# Side-chain changes in a minibinder against a Streptococcus suis phage resistance protein

The target was the abortive infection bacteriophage resistance related protein of Streptococcus suis, possibly a single domain of it.

Target sequence: MAALASIAQTCSDGWFFCLRSVQMSSFSHKSFEEQVALLESRGMLFSGEQDKKKAEQKLSIISYYKLKEFARPFSKIVTVDGVRQINYQNTPFKKITVRYYQDKRLRLHLLDALEDIEVALKPK

Starting binder sequence: SSSDPNSPEGRARRRRIERAQANFERVVDRAFDETKRFVRREFAKDAKRGEGNPEQLQALLDELNRERDEVKRAHRRFKRAVKRAL

Structure prediction before any mutation:
Amino acid sequence: MAALASIAQTCSDGWFFCLRSVQMSSFSHKSFEEQVALLESRGMLFSGEQDKKKAEQKLSIISYYKLKEFARPFSKIVTVDGVRQINYQNTPFKKITVRYYQDKRLRLHLLDALEDIEVALKPK
Amino acid sequence: SSSDPNSPEGRARRRRIERAQANFERVVDRAFDETKRFVRREFAKDAKRGEGNPEQLQALLDELNRERDEVKRAHRRFKRAVKRAL
Repeated sequence: MAALASIAQTCSDGWFFCLRSVQMSSFSHKSFEEQVALLESRGMLFSGEQDKKKAEQKLSIISYYKLKEFARPFSKIVTVDGVRQINYQNTPFKKITVRYYQDKRLRLHLLDALEDIEVALKPK
Repeated sequence: SSSDPNSPEGRARRRRIERAQANFERVVDRAFDETKRFVRREFAKDAKRGEGNPEQLQALLDELNRERDEVKRAHRRFKRAVKRAL
């Protein structure tokens, strides 16, 4: 009851509050075009200008921080001229967005099934 | 009383809860298995093009397994709490 309901509620509400605060403070001054350029400079792969334009649109919907979270399995820390930085190892940007939407679909299925337990636990 | 787990009403409620919990377990297994199959298919397409990356595939599968295990752990703890309350 409390554990699964708390986890589901925390993921839905508290996670959104946390991400929204960080997103607004960290990237309020960067255009989506600048965000794509930053990703490309760090090894994200884009197949031409149309792919970059699609990525800008996705960043406007999902957020830069959320995409970095899902890009983490494809990243490694490299040292360039003594400076440590993230490199995305020529990963196509589309792989990140596909992972994001599959994860979202997965979470929605789990939340739907969790609601059935909550209904069964409620007094009449 | 209606709080007695061995009353007809208590047994019926317990069965409903257990059925919903079992369904959640099946949904968890199916959803993660389907996601892993999807991920493997996408990386198989890359491998056919000579663009395979087994380290990235394994990293993503490991992440999915960690997420599944976290859900299963939380669900087991939840099941124990429900059983104590009944």

All structures and binding outcomes below came from a computational model that assessed predicted interfaces, and none was measured.

## Step 1. A20F/V28W

A20F/V28W came out far behind the starting design, the initial baseline, in the prediction. On the binder's first helix, A20 had rested against target D116 and I117, and V28 against target L110. The variant could not be placed reliably on the target. Aromatic rings may have been too bulky for one or both sites, and the baseline was kept.

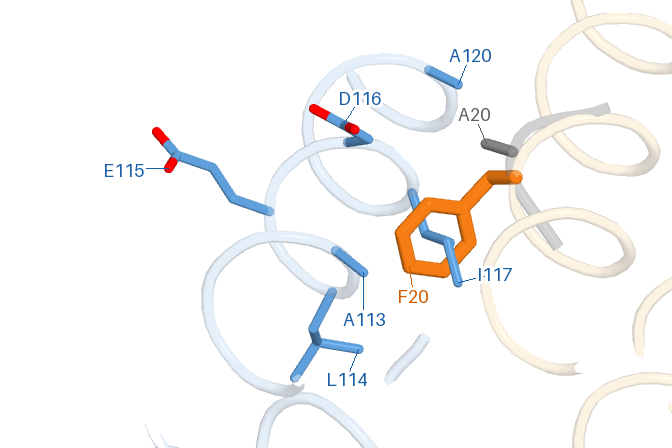
A20F overlaid on the earlier design's pose near target D116, I117 and A120, with the old side chain gray, the new one orange and target residues blue. The close-ups each come from a single predicted structure, whose polar contacts are dashed; a bond that most other predictions lack is treated as absent in the text.

## Step 2. Q21A/R77K

Q21A/R77K was predicted to diminish binding sharply and was discarded. Binder Q21 had lain against target I117, while R77, on the second helix, had no consistent partner. Alanine offers less surface for covering an isoleucine, but with no dependable complex to inspect, the size of the loss remained unexplained.

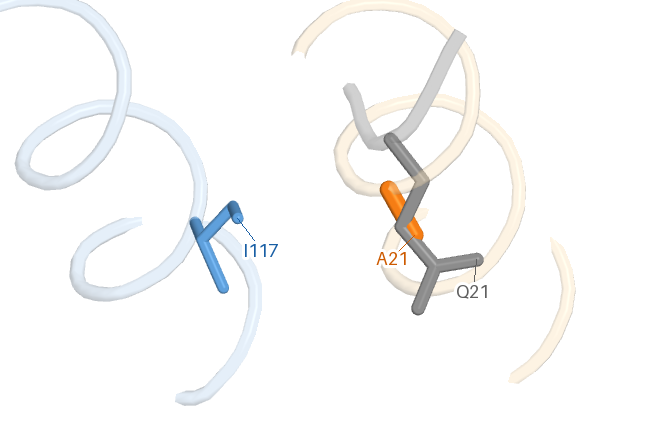
Q21A beside target I117.

## Step 3. T35I/F78M

T35I/F78M came out behind in the prediction and was not retained. Binder T35 had only grazed target Q102 and L106, whereas isoleucine settled against target F17 and L106. On the second helix, F78 had contacted target A3, L4, I117 and L121, and methionine no longer reached L121. Binder A74 gained target I7, but binder L60 lost target R99. The lost packing may have outweighed the gains.

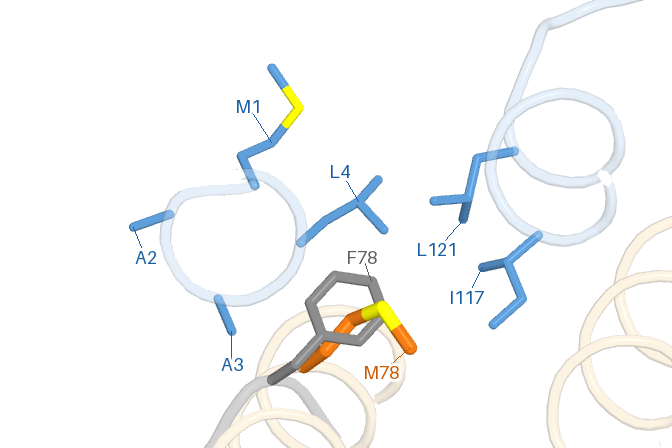
F78M with target A3, L4, I117 and L121.

## Step 4. E70R/H75A

With E70R/H75A, the design fell far behind in the prediction, and the baseline stood. Both positions lie on the binder's second helix, where E70 had no regular target contact and H75 only brushed target I117. No trustworthy binding pose emerged, a result that these sparse contacts did not explain.

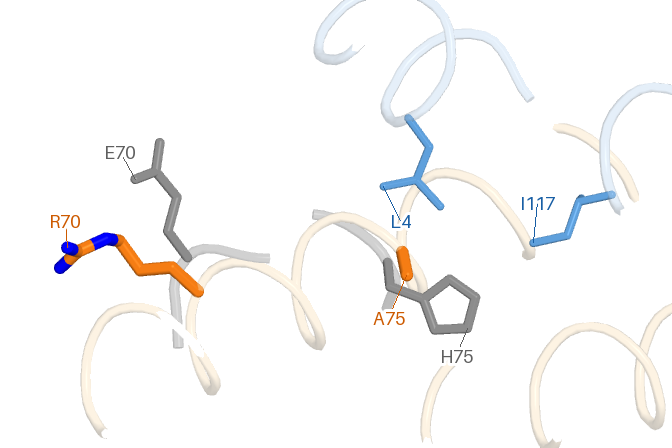
H75A and E70R overlaid on the earlier pose, with target L4 and I117.

## Step 5. A20G/A31L

A20G/A31L was predicted to diminish binding greatly and was dropped. Glycine removed the binder methyl group that had met target D116 and I117, and it also tends to destabilize helices. Leucine added bulk where binder A31 had lightly touched target L106. Either effect could have been why the model found no convincing complex.

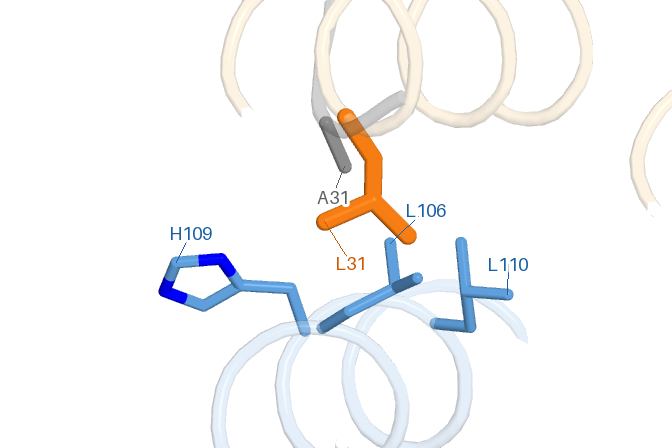
A31L overlaid on the earlier pose near target L106, H109 and L110.

## Step 6. R16E/F24W

The prediction put R16E/F24W far behind the baseline, which remained in place. Binder F24 had occupied a hydrophobic patch formed by target L110, A113, L114 and I117, whereas R16 had only skimmed target A120. The variant's placement was uncertain. Tryptophan may have fitted poorly into a site suited to phenylalanine, although the charge reversal could also have contributed.

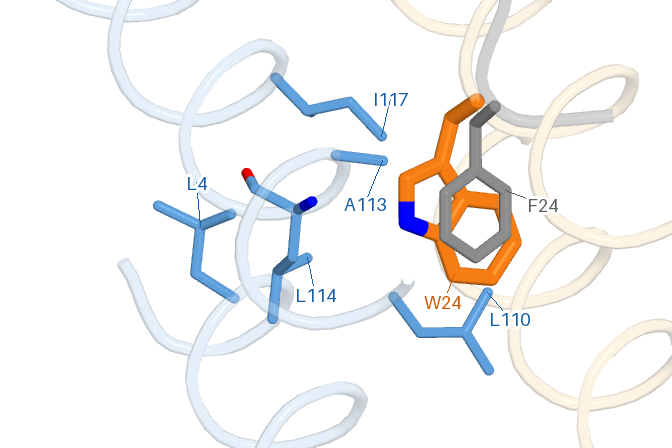
F24W among target L110, A113, L114 and I117.

## Step 7. R13H/T35V

R13H/T35V came out about level in the prediction and was not adopted. Binder R13 had formed a hydrogen bond to the backbone of target L121, and histidine bonded to the backbone of neighboring A120 instead. Valine at binder position 35 remained as loosely associated with target Q102 and L106 as threonine had been. Each replacement apparently did much the same job as its predecessor.

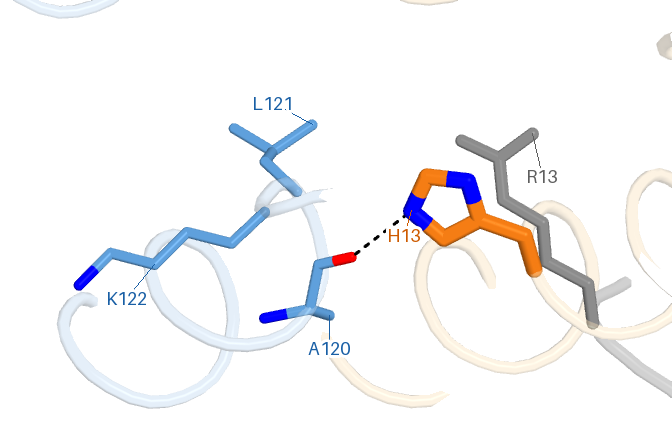
R13H near target A120, L121 and K122.

## Step 8. L60I/H75S

A large drop in binding was predicted for L60I/H75S, so neither change was kept. Binder L60 had leaned on target R99, and H75 had marginal contact with target I117. No credible pose was obtained. Isoleucine branches closer to the backbone than leucine and may have fitted less well, but this variant also shared the loss of H75 with step 4.

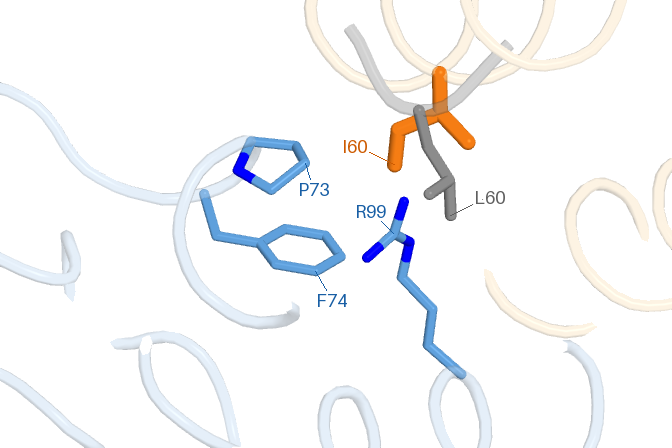
L60I overlaid on the earlier pose near target P73, F74 and R99.

## Step 9. A47E/R77E

A47E/R77E left predicted binding essentially unchanged, and the baseline was retained. Neither binder position had contacted the target consistently. E47 still did not, and E77 only grazed target A3. Elsewhere, binder F24 and A74 reached target I7 and binder L64 met target W15, without net benefit. Both changed sites seemed peripheral enough to accept a negative charge.

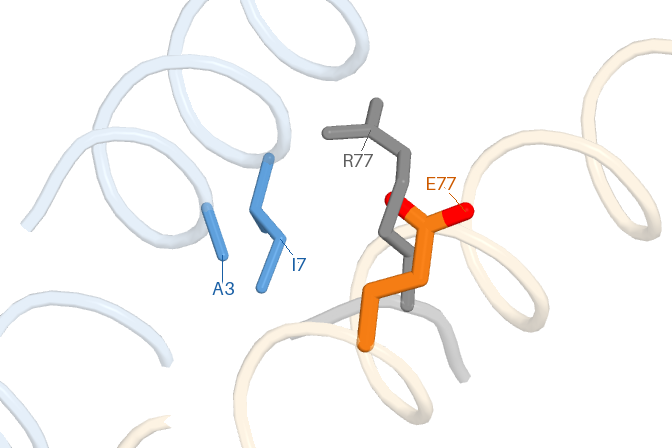
R77E with target A3 and I7.

## Step 10. A20M/A31V

A20M/A31V came out far behind in the prediction and was set aside. It enlarged the binder alanine facing target D116 and I117 as well as the one near target L106, and the complex could no longer be modelled with confidence. Small side chains may have been needed for the helices to approach closely, although the two changes could not be separated.

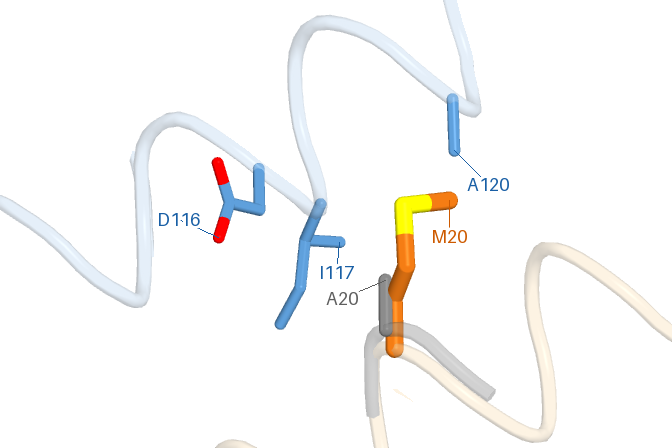
A20M overlaid on the earlier pose near target D116, I117 and A120.

## Step 11. A20Y/F38M

A20Y/F38M was predicted to diminish binding severely, leaving the baseline as it was. Methionine replaced the binder ring that had lain against target V98 and Q102, and tyrosine replaced the methyl group beside target D116 and I117. Again, no reliable pose was found. The recurring losses with both larger and smaller residues suggested that position 20 suited alanine specifically.

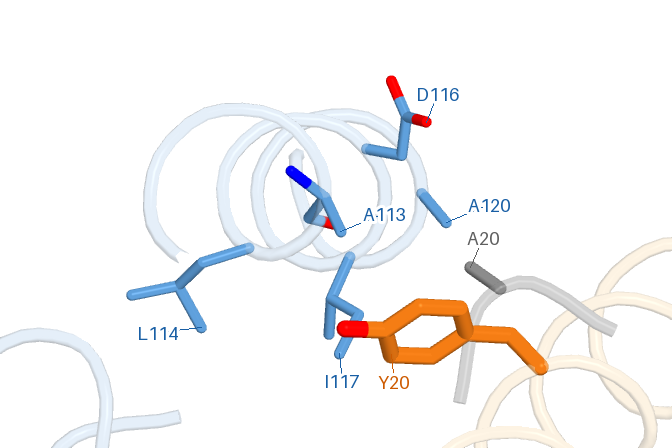
A20Y overlaid on the earlier pose near target A113, D116, I117 and A120.

## Step 12. D46G/H75Q

In the prediction, D46G/H75Q landed far behind, and it was not carried forward. Glycine removed the carboxylate with which binder D46 had formed a salt bridge to target K95, and may have loosened the first helix. Binder H75 was again replaced, so it may have mattered more than its faint contact with target I117 implied. The variant gave no dependable complex that could distinguish these explanations.

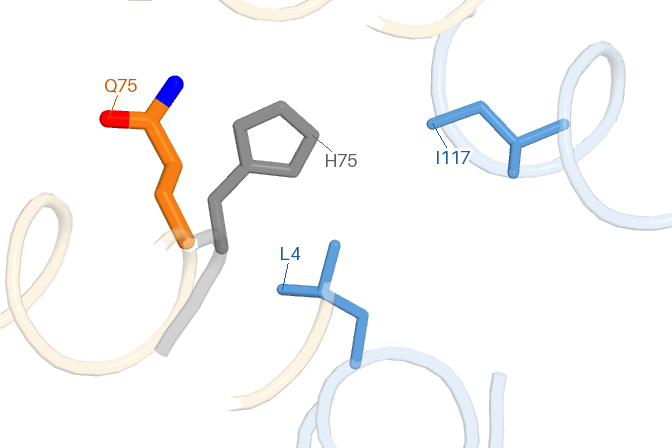
H75Q overlaid on the earlier pose, with target L4 and I117.

## Step 13. Q21F/T35N

Q21F/T35N was predicted to boost binding and became the new baseline. Binder F21 kept the glutamine's contact with target I117, now through a nonpolar ring well suited to an isoleucine. N35 sat against target L106, which threonine had only brushed, and binder A31 also closed onto L106. Tighter packing along the first helix plausibly explained the gain, but neither change was tested alone.

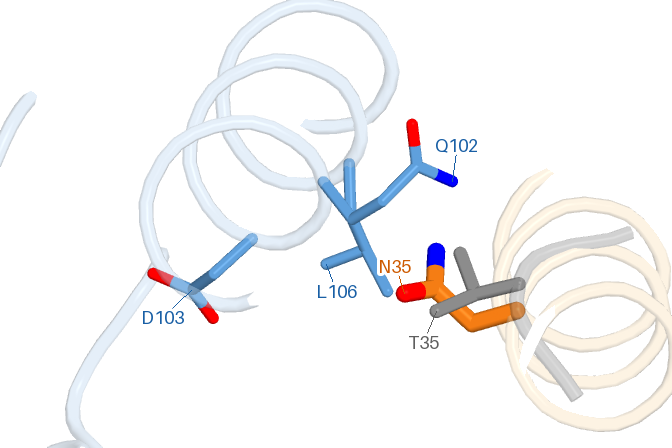
T35N with target Q102, D103 and L106.

## Step 14. F21K/F38E

F21K/F38E came out roughly even with the new baseline in the prediction and was not adopted. Binder K21 retained only a light touch on target I117. E38 lost the phenylalanine's contact with target V98, kept Q102 and formed a salt bridge with R105. Binder N35 gained hydrogen bonds to target R99 and the Q102 backbone, and binder V39 reached R99. These additions appeared to offset the lost hydrophobic packing.

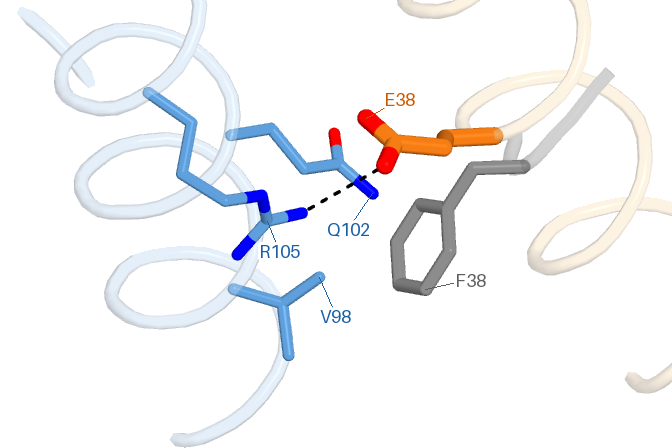
F38E with target V98, Q102 and R105.

## Step 15. F24T/A31M

For F24T/A31M, the model predicted greatly diminished binding, and the baseline stayed. Threonine was probably too small and polar to replace binder F24 against target L110, A113, L114 and I117. Methionine, like leucine and valine earlier, may have crowded the space between binder position 31 and target L106. The lack of a reliable pose left both explanations tentative.

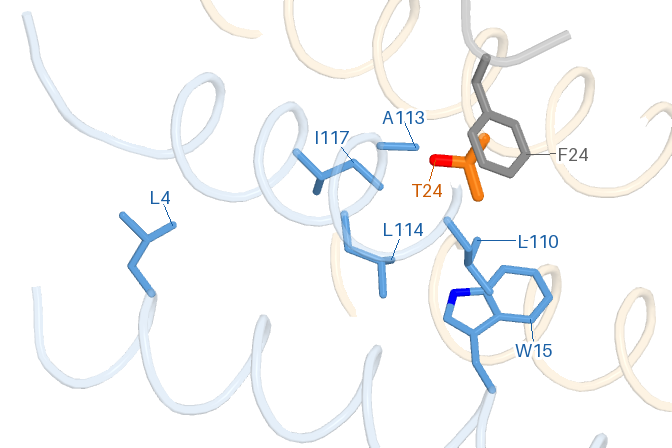
F24T among target L110, A113, L114 and I117.

## Step 16. F32I/E67K

F32I/E67K came out far behind in the prediction and was discarded. Binder E67 had sat near the like-charged target D103, and lysine turned that pairing into a salt bridge. However, binder I32 scarcely reached target L106, which phenylalanine had contacted firmly, and binder N35 lost L106 too. Packing around this leucine may have been worth more than the improved charge match.

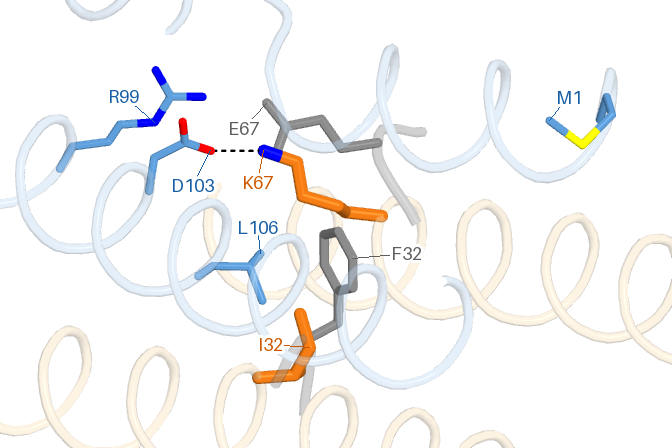
E67K and F32I with target R99, D103 and L106.

## Step 17. E67T/F78I

E67T/F78I was predicted to diminish binding substantially, and the baseline was unchanged. Binder T67 removed the like-charge pairing with target D103, lay against target F16 and hydrogen-bonded to its backbone. Binder I78 contacted target A3, L4 and I7 instead of I117, the phenylalanine's partner in this baseline. Binder A31 and N35 both lost target L106, suggesting a shift that weakened the first helix's packing.

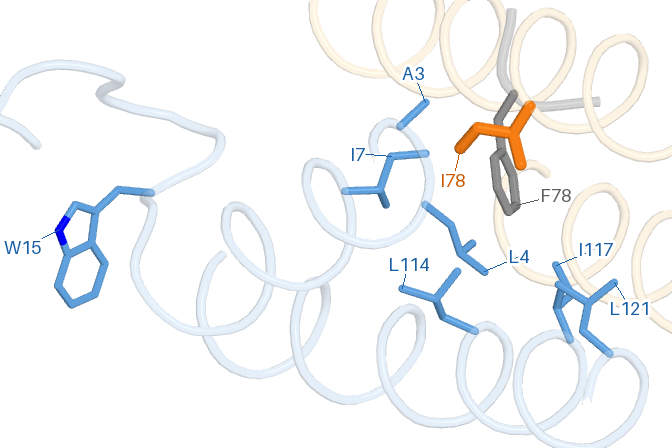
F78I with target A3, L4, I7 and I117.

## Step 18. A20R/N23M

The prediction placed A20R/N23M far behind, and it went no further. Binder A20 had rested on target I117, while N23 had only skimmed target A113 and D116. Although arginine could in principle pair with D116, no convincing complex formed in the model. This again fitted a preference for alanine at position 20, though the methionine's role was unknown.

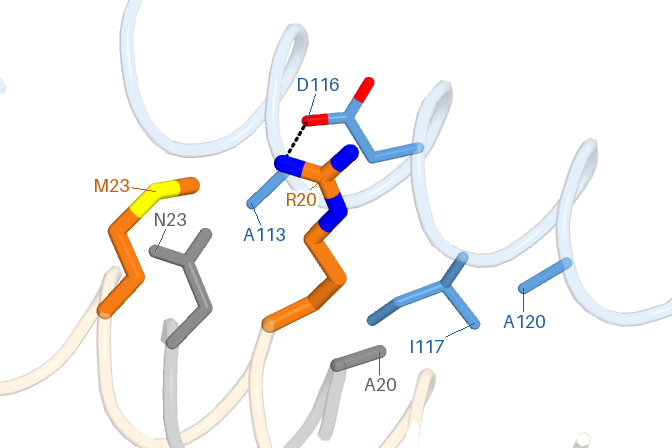
A20R and N23M with target A113, D116, I117 and A120.

## Step 19. A31S/V39W

A31S/V39W was predicted to boost binding strongly and became the baseline. Binder S31 stayed small and preserved the alanine's contact with target L106. V39 had lacked a consistent partner, whereas tryptophan spread across target K95, V98 and R99. Its broad ring suits both valine and the long aliphatic stems of lysine and arginine. Binder F43 also gained target F74 and K95, and binder Q56 hydrogen-bonded to the F74 backbone. The contacts pointed to W39 as the likelier contributor, but it was not tested alone.

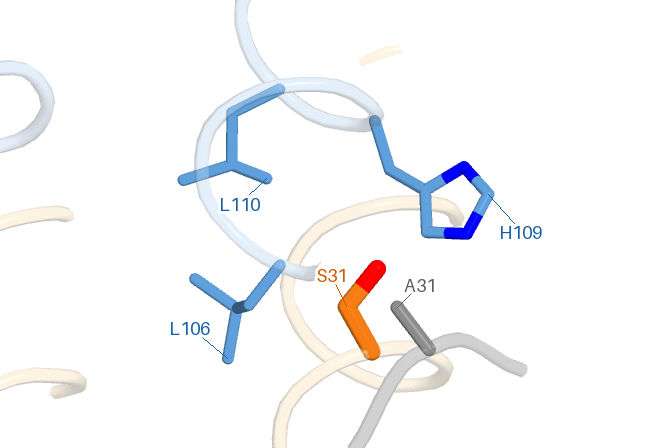
A31S with target L106, H109 and L110.

## Final design and target preferences

The best design carried Q21F/A31S/T35N/V39W. It came out far ahead of the start in the prediction, with a confidently modelled interface.

Final binder sequence: SSSDPNSPEGRARRRRIERAFANFERVVDRSFDENKRFWRREFAKDAKRGEGNPEQLQALLDELNRERDEVKRAHRRFKRAVKRAL

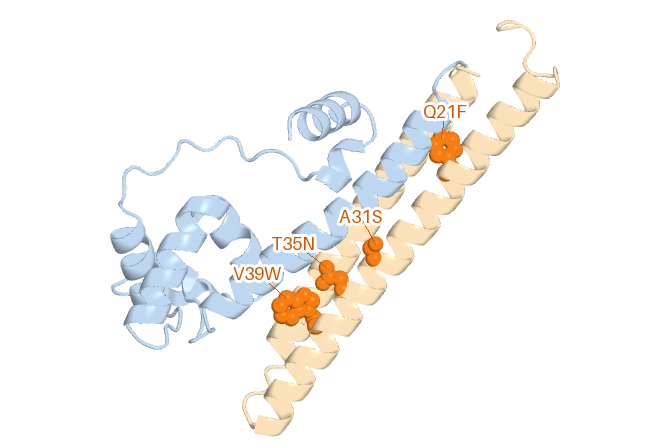
The final complex, with the target pale blue, the binder pale orange and side chains that differ from the start shown as orange spheres.

The predictions favored a largely nonpolar binder face along the target helix spanning L106 to L121. Binder F24 covered target L110, A113, L114 and I117, flanked by V27 and V28. Binder F21 and F78 met target I117, while I17 and V82 met L121. Target L106 was contacted by binder S31, F32 and N35, and variants that loosened this packing fell behind. Further along, the predictions favored aromatic side chains, with binder W39 over target K95, V98 and R99, and F43 against F74 and K95.

Acidic binder residues complemented the target's basic ones: E34 paired with R105, D46 with K95, E63 with R72 and R99, and E67 with R99. Binder E67 remained close to target D103, but neither variant that relieved this pairing came out ahead. Polar alternatives at binder positions 13, 21, 38, 47 and 77 were tolerated in the combinations tried.

Because all changes came in pairs, single-position preferences remain inferences. With that limit, the predictions favored keeping alanine at binder position 20, alanine or serine at 31, histidine at 75 and phenylalanine at 24, 32 and 78. They argued against adding bulk at the small, closely packed sites, and for placing a large ring where neighboring target surface was still uncovered.